# Shaping a nanobody against a KGK family protein

The target is a KGK family protein from an unclassified Synechocystis, and the sequence used here may represent a single domain of it. The site is largely helical, with adjoining loops, and mixes hydrophobic side chains with polar and charged ones.

Target sequence: MDKRQLLNPEDVVSVTDSDKICINHKTFTVQELLGAFFTKWFNSDIGKRWLFEGTECQYLAPGKLWKKGKIKISLEFIPDEAESPLDEIRREMAEN

Starting nanobody (VHH): QVQLAESGGGLVQPGGSLRLSCSASGGTSSLFNMGWYRQAPGKQRELVASIAVFDPSLTNYADSVKGRFTISRDNVEKRVYLEMNNLKPEDTAVYYCNAVDMYGDYWGQGTQVTVSS

Folding the sequences together gives this model.
């Protein structure tokens, strides 16, 4: 089951102080972080396409045909492995 | 719509200083970057300096202006400044204020800076 998700611009992320990057604070929205990346490293028309609008491309998966579309940089949230409701119930029953 | 107004351009001798100002008005709450670009006759418009709206310590400078130009912003208003020191004839250009959000770029009409003896 795929639990990974792309984040939306208004979603909020908090990291530890030691993992801060580009922004000098540890809690930020996705758009604040991507805006910081734009300012620091991607400050150009090309950079704006890669970070926000998408840039024109062709995509090829092995064994498939070329598809036209756009590609851009996005943030992906990777949740920790979640316990199923059954695992939680089993643990509580074993402890009692 | 975001509207940008520049001021502070003019004629100055080599080694002189100028301070450009730009104010943003209209739907500015989602801006994340403001900055200055310049264009000399026959050349492409190029970045001079930019600053993150939410973090004034986060800046970017063209190599040709590092150590001579400083970008800063007003903490209260959407206003940015470009302090230009030790100006050289090659700094002669029209300077444009630029602002960016996730939906578009916005540009001022430009202000002429001329460095000549």

Residues are numbered sequentially along each chain, without an antibody numbering scheme. Every structure and binding effect described here is a computational prediction rather than a measurement. Each trial mutates the baseline, the best design so far, and mutations carry forward only when they improve on it.

## CDR2 and its neighbors along the target helix

Trial 1 puts arginine in place of Asn33 and asparagine in place of Asp55. In CDR1, Asn33 rests against target Phe38 and hydrogen-bonds to Thr39, while Asp55 in CDR2 only grazes target Cys22, Ile23 and Asn24. Given these mutations, the variant is expected to fall short of the baseline in binding. No reliable bound structure emerges. Arginine may be too long for the site, though either mutation could be responsible.

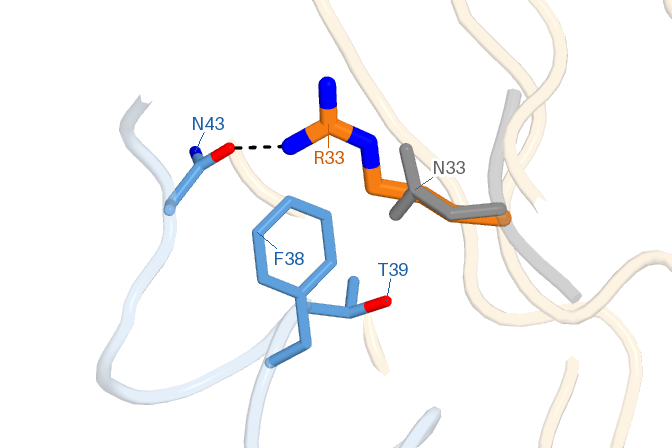
Arginine (orange) in place of Asn33 (gray), with target Phe38, Thr39 and Asn43 in blue. Dashes in these pictures mark polar contacts in a single prediction; a bond that most other predictions lack is treated as absent in the text.

Trial 2 tries lysine in place of Ser50, which hydrogen-bonds to target Asn43, and tyrosine in place of the lightly engaged Asp55. Together they decrease the binder's predicted affinity. The docking is uncertain, so crowding by the larger side chains is only a possible explanation.

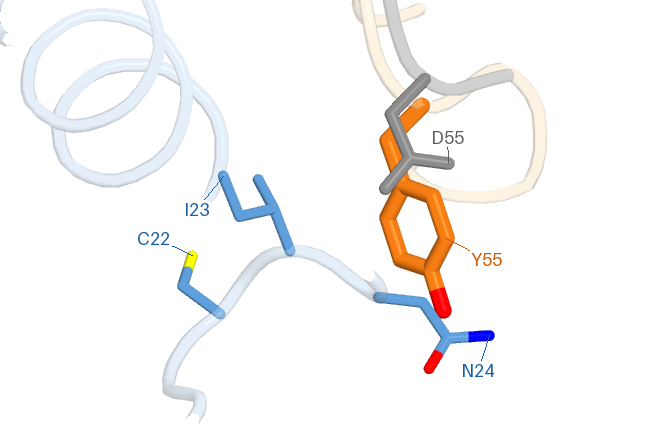
Tyrosine in place of Asp55, with target Cys22, Ile23 and Asn24.

Trial 3 has glycine in place of Leu58, a CDR2 residue lying against target Ala36, Thr39 and Lys40. According to the model, this likely diminishes binding. The variant cannot be placed confidently, but glycine presumably gives up useful hydrophobic packing and may loosen the loop.

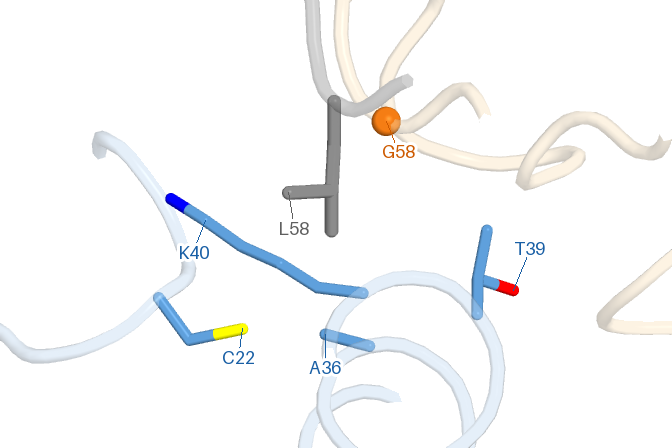
Glycine in place of Leu58, with target Cys22, Ala36, Thr39 and Lys40.

Trial 4 pairs tryptophan in place of that same Leu58 with isoleucine in place of Asp105. This CDR3 aspartate forms a salt bridge with target Lys48 but sits near the like-charged target Asp45. The variant is expected to bind less well than the baseline. Its geometry is unresolved, and either excess bulk or the missing salt bridge could contribute.

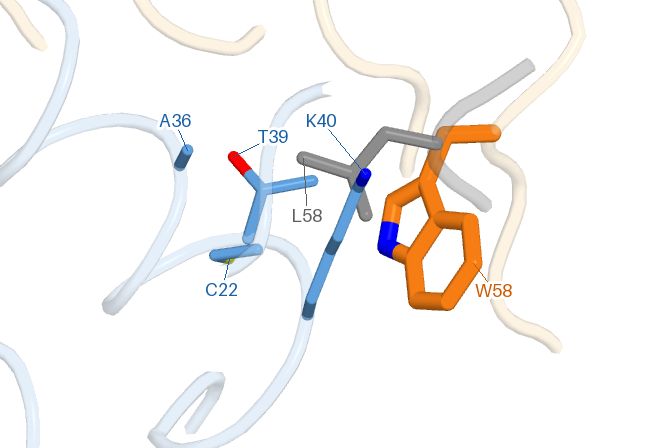
Tryptophan in place of Leu58, with target Cys22, Ala36, Thr39 and Lys40.

Trial 5 introduces aspartate in place of Phe54 and isoleucine in place of Gly104. In CDR2, Phe54 covers target Ile23, Glu32 and Ala36, whereas Gly104 in CDR3 has no consistent partner. The pair lowers computed affinity and leaves no dependable complex. Plausibly, aspartate loses packing and repels target Glu32, although isoleucine could also strain CDR3.

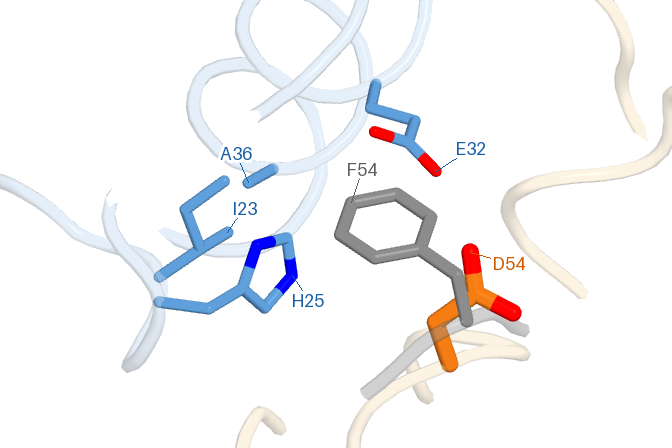
Aspartate in place of Phe54, with target Ile23, His25, Glu32 and Ala36.

## CDR3 and the polar contacts

Trial 6 puts tyrosine in place of both Leu58, on the target helix, and Asp105, the partner of target Lys48. The model suggests little or no effect on binding. Binder Tyr58 lies against target Thr39 and Lys40 and hydrogen-bonds to the latter's backbone. Binder Tyr105 hydrogen-bonds to target Asp45 and, along with binder Val100, touches target Lys48. However, framework Leu47 leaves target Asn43, and framework Asn60 loses its bond to the target's Thr39 backbone. Gains and losses seem to cancel, and the baseline stays.

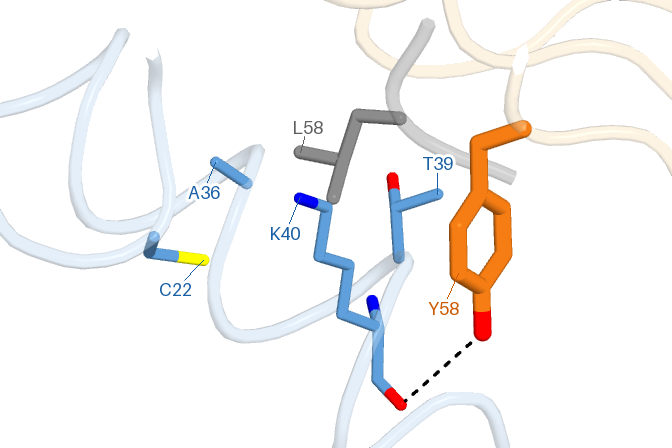
Tyrosine in place of Leu58, with target Cys22, Ala36, Thr39 and Lys40.

Trial 7 tests leucine in place of Met102, which reaches from CDR3 to target Pro9, Gln31 and Phe52. The variant is expected to roughly equal the baseline in binding, and is not kept. Leucine meets the same residues, suggesting that a similarly sized hydrophobic side chain does the same job.

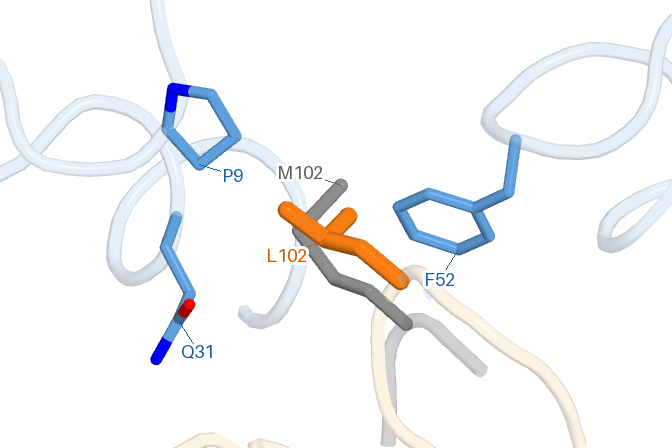
Leucine in place of Met102, with target Pro9, Gln31 and Phe52.

Trial 8 combines arginine in place of Ser50 with glutamine in place of Asp105, altering the partners of target Asn43 and Lys48. These mutations reduce predicted affinity, and no clear binding arrangement results. As with lysine, a long cation may fit poorly at binder position 50, but glutamine also forfeits the salt bridge.

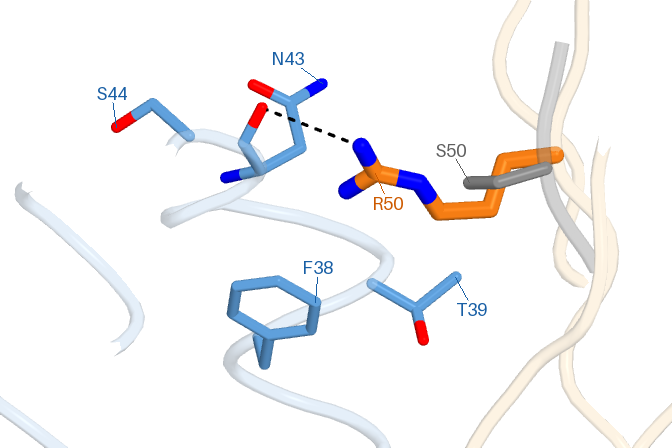
Arginine in place of Ser50, with target Phe38, Thr39, Asn43 and Ser44.

Trial 9 uses leucine in place of Asn33, which bonds to target Thr39, and glutamate in place of Asp105, beside target Lys48. By the model's account, binding likely weakens. There is no trustworthy structure to inspect. Glutamate preserves the charge while leucine's side chain cannot hydrogen-bond, so suspicion falls more on leucine.

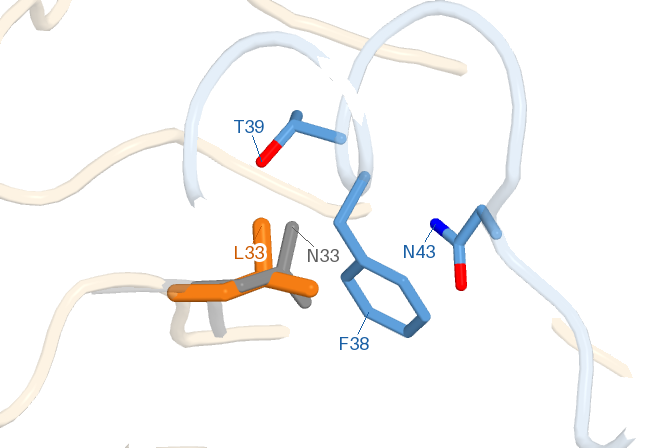
Leucine in place of Asn33, with target Phe38, Thr39 and Asn43.

## CDR1 and the packing across the loops

Trial 10 puts leucine in place of Phe32, a CDR1 residue resting on target Gly35 and Phe52. Given this mutation, the variant is expected to surpass the baseline in binding. Leu32 keeps those contacts and adds target Gln31. A smaller, branched side chain probably fits this stretch of helix better than a flat ring. Leu32 carries forward.

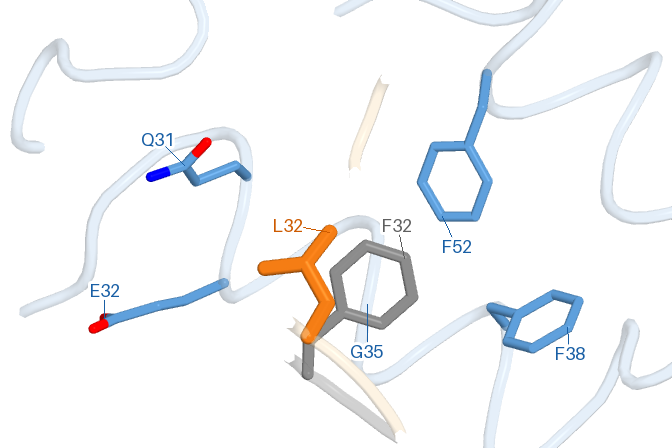
Leucine in place of Phe32, with target Gln31, Glu32, Gly35, Phe38 and Phe52.

Trial 11 brings valine in place of Ser50, the partner of target Asn43, and phenylalanine in place of Leu58, which lies along the target helix. Predicted affinity drops sharply, with no settled docking. Since tyrosine is tolerated at binder position 58 in trial 6, ring size alone seems an unlikely cause. Valine's branching may matter, but it is not tested alone.

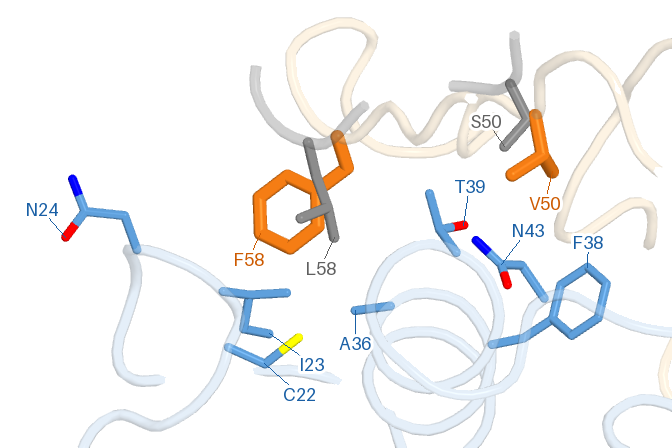
Phenylalanine in place of Leu58 and valine in place of Ser50, with target Cys22, Ile23, Asn24, Ala36, Phe38, Thr39 and Asn43.

Trial 12 puts proline in place of both Thr59 and Tyr103, and alanine in place of Asp101. The original residues only brush target Thr39, Glu53 and Phe52, respectively. The model indicates that binding likely suffers greatly, and it offers no reliable complex. Such faint contacts do not explain the loss. Proline restricts the backbone, so CDR2 or CDR3 may be distorted.

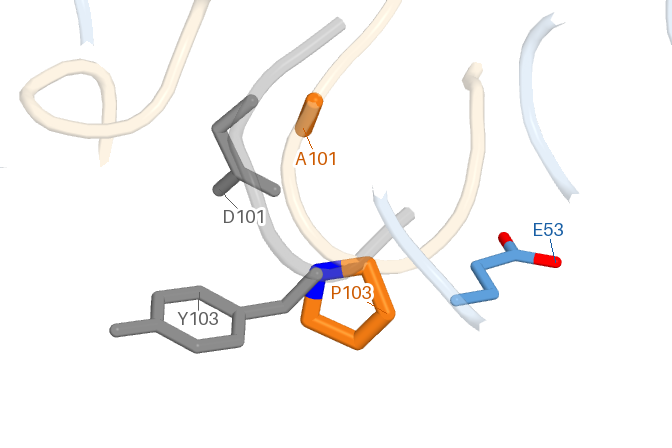
Proline in place of Tyr103 and alanine in place of Asp101, with target Glu53.

Trial 13 tries histidine in place of Ser57, a CDR2 residue without a stable target contact, and glutamate in place of Asp105, paired with target Lys48. The variant is expected to bind about as well as the baseline, which stays. His57 remains unengaged, and Glu105 retains the salt bridge while lying near target Asp45. This tolerance supports the inference that leucine causes the loss in trial 9.

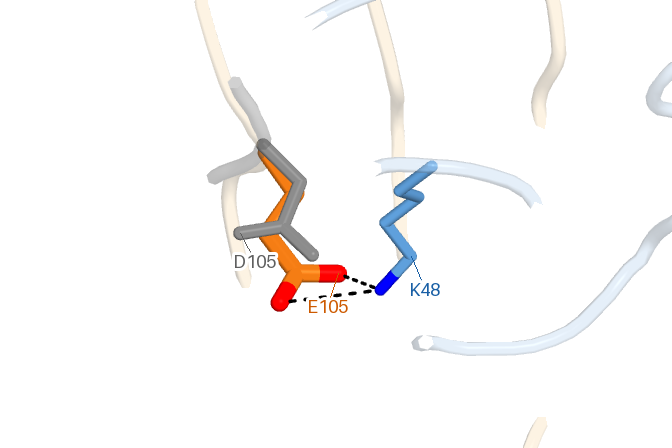
Glutamate in place of Asp105, with target Lys48.

Trial 14 sets phenylalanine in place of both Leu32 and Leu58, with leucine in place of Asn33. These binder residues line the target helix from Gln31 to Lys40, and Leu32 also meets target Phe52. The combination greatly decreases computed affinity, leaving the bound geometry uncertain. Undoing the leucine of trial 10 and removing the hydrogen bond to target Thr39 may both contribute.

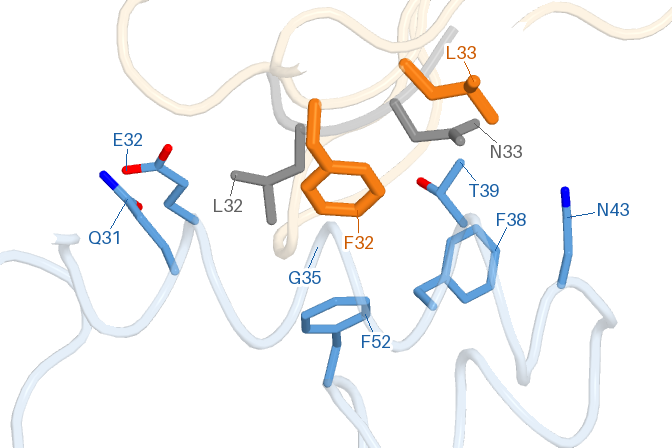
Phenylalanine in place of Leu32 and leucine in place of Asn33, with target Gln31, Glu32, Gly35, Phe38, Thr39, Asn43 and Phe52.

Trial 15 has serine in place of Asn33, glycine in place of Val100 and isoleucine in place of Met102. In this baseline, Asn33 engages target Phe38 and Thr39, Val100 touches target Phe38 and Phe52, and Met102 meets target Pro9, Gln31, Leu34 and Phe52. From the model, binding likely becomes much weaker. No dependable structure is available, but shortened or reshaped side chains could leave gaps over the target's hydrophobic patch.

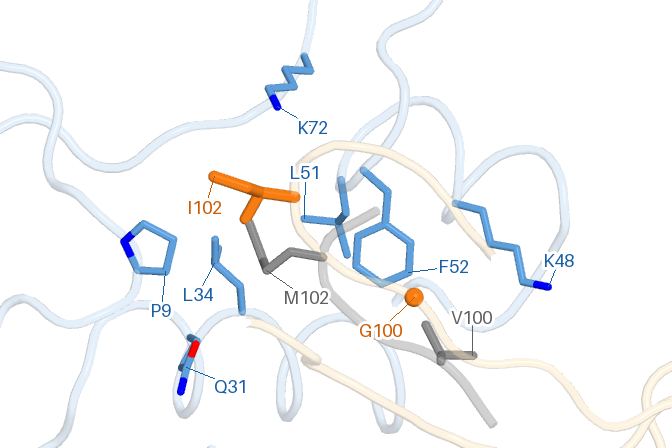
Isoleucine in place of Met102 and glycine in place of Val100, with target Pro9, Gln31, Leu34, Lys48, Leu51, Phe52 and Lys72.

## The target loops bordering the helices

Trial 16 introduces glycine in place of Ser50, glutamine in place of Asp55 and asparagine in place of Gly104. Ser50 bonds to target Asn43, Asp55 skims target Ile23 and Asn24, and Gly104 just reaches target Glu53. The variant is expected to bind better than the baseline, and all three mutations carry forward.

Binder Gln55 now lies against target Asn24 and hydrogen-bonds to the backbones of target Cys22 and Asn24. Gly50 makes only faint contact, and Asn104 has no steady partner. Target Asn43 gains a hydrogen bond from binder Asn33 and packing from Asn60, but loses its bond to binder Tyr37. Binder Asn98 bonds to target Lys48, while binder Phe54 and Val100 leave target Gly35 and Phe38, respectively. Glutamine's reach and the room opened by glycine may both help, but neither is isolated.

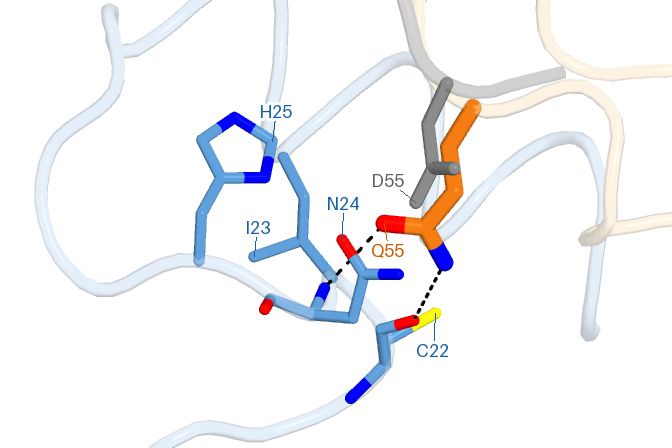
Glutamine in place of Asp55, with target Cys22, Ile23, Asn24 and His25.

Trial 17 puts glycine in place of Ala52, which rests on target Thr39, and tyrosine in place of Met102, still against target Pro9, Gln31, Leu34 and Phe52. The pair increases predicted affinity and is kept. Tyr102 retains all but the Leu34 contact and hydrogen-bonds to target Lys72, while Gly52 scarcely meets target Thr39. Binder Tyr37 regains its bond to target Asn43, and binder Gln55 releases target Asn24. Tyrosine plausibly suits a hydrophobic patch with a polar edge, though glycine may share the credit.

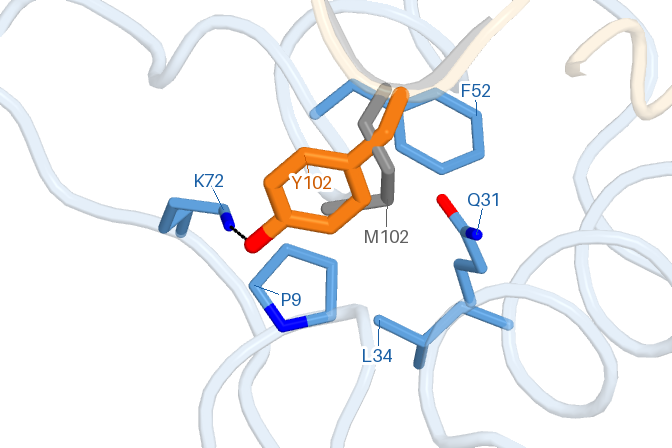
Tyrosine in place of Met102, with target Pro9, Gln31, Leu34, Phe52 and Lys72.

## The whole interface

The best design combines Leu32, Gly50, Gly52, Gln55, Tyr102 and Asn104. It is predicted to bind far better than the starting nanobody, and its interface is modelled with confidence.

Final sequence: QVQLAESGGGLVQPGGSLRLSCSASGGTSSLLNMGWYRQAPGKQRELVAGIGVFQPSLTNYADSVKGRFTISRDNVEKRVYLEMNNLKPEDTAVYYCNAVDYYNDYWGQGTQVTVSS

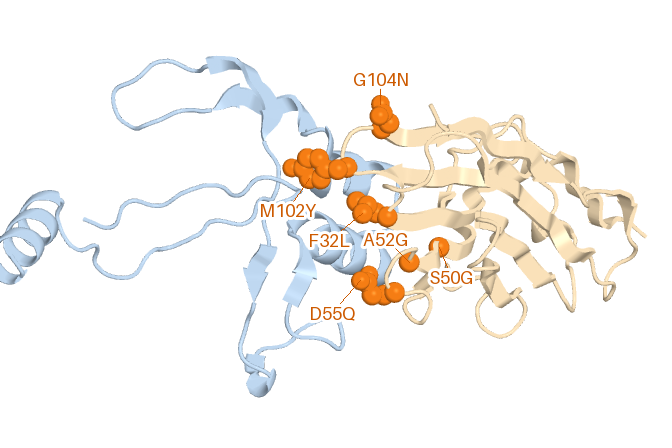
The final complex, with the target pale blue, the binder pale orange and side chains that differ from the start as orange spheres.

For this target, the predictions favor medium-sized hydrophobic side chains along the helices: binder Leu32 against target Gln31, Gly35 and Phe52, binder Leu58 against target Ala36 and Thr39, and binder Val100 against target Lys48 and Phe52. Aromatic residues flank them, with Phe54 on target Glu32 and Tyr102 combining packing with a bond to target Lys72.

Neutral hydrogen-bonding groups are favored around target Thr39 and Asn43, supplied by binder Asn33, Tyr37 and Asn60, with small residues at binder positions 50 and 52. Binder Gln55 touches target Ile23 and bonds to target Glu32 in the final model, so its exact partners are less certain. Target Lys48 takes a hydrogen bond from binder Asn98 and a salt bridge from binder Asp105, a position with some latitude, while framework Arg45 pairs with target Asp45.

The predictions disfavor glycine at binder position 58 and prefer leucine to phenylalanine at 32. Less firmly, because the evidence comes from combined mutations, they argue against replacing Asn33, enlarging position 50, putting an acid at 54, stripping the side chain from 100, or introducing proline at 59 and 103.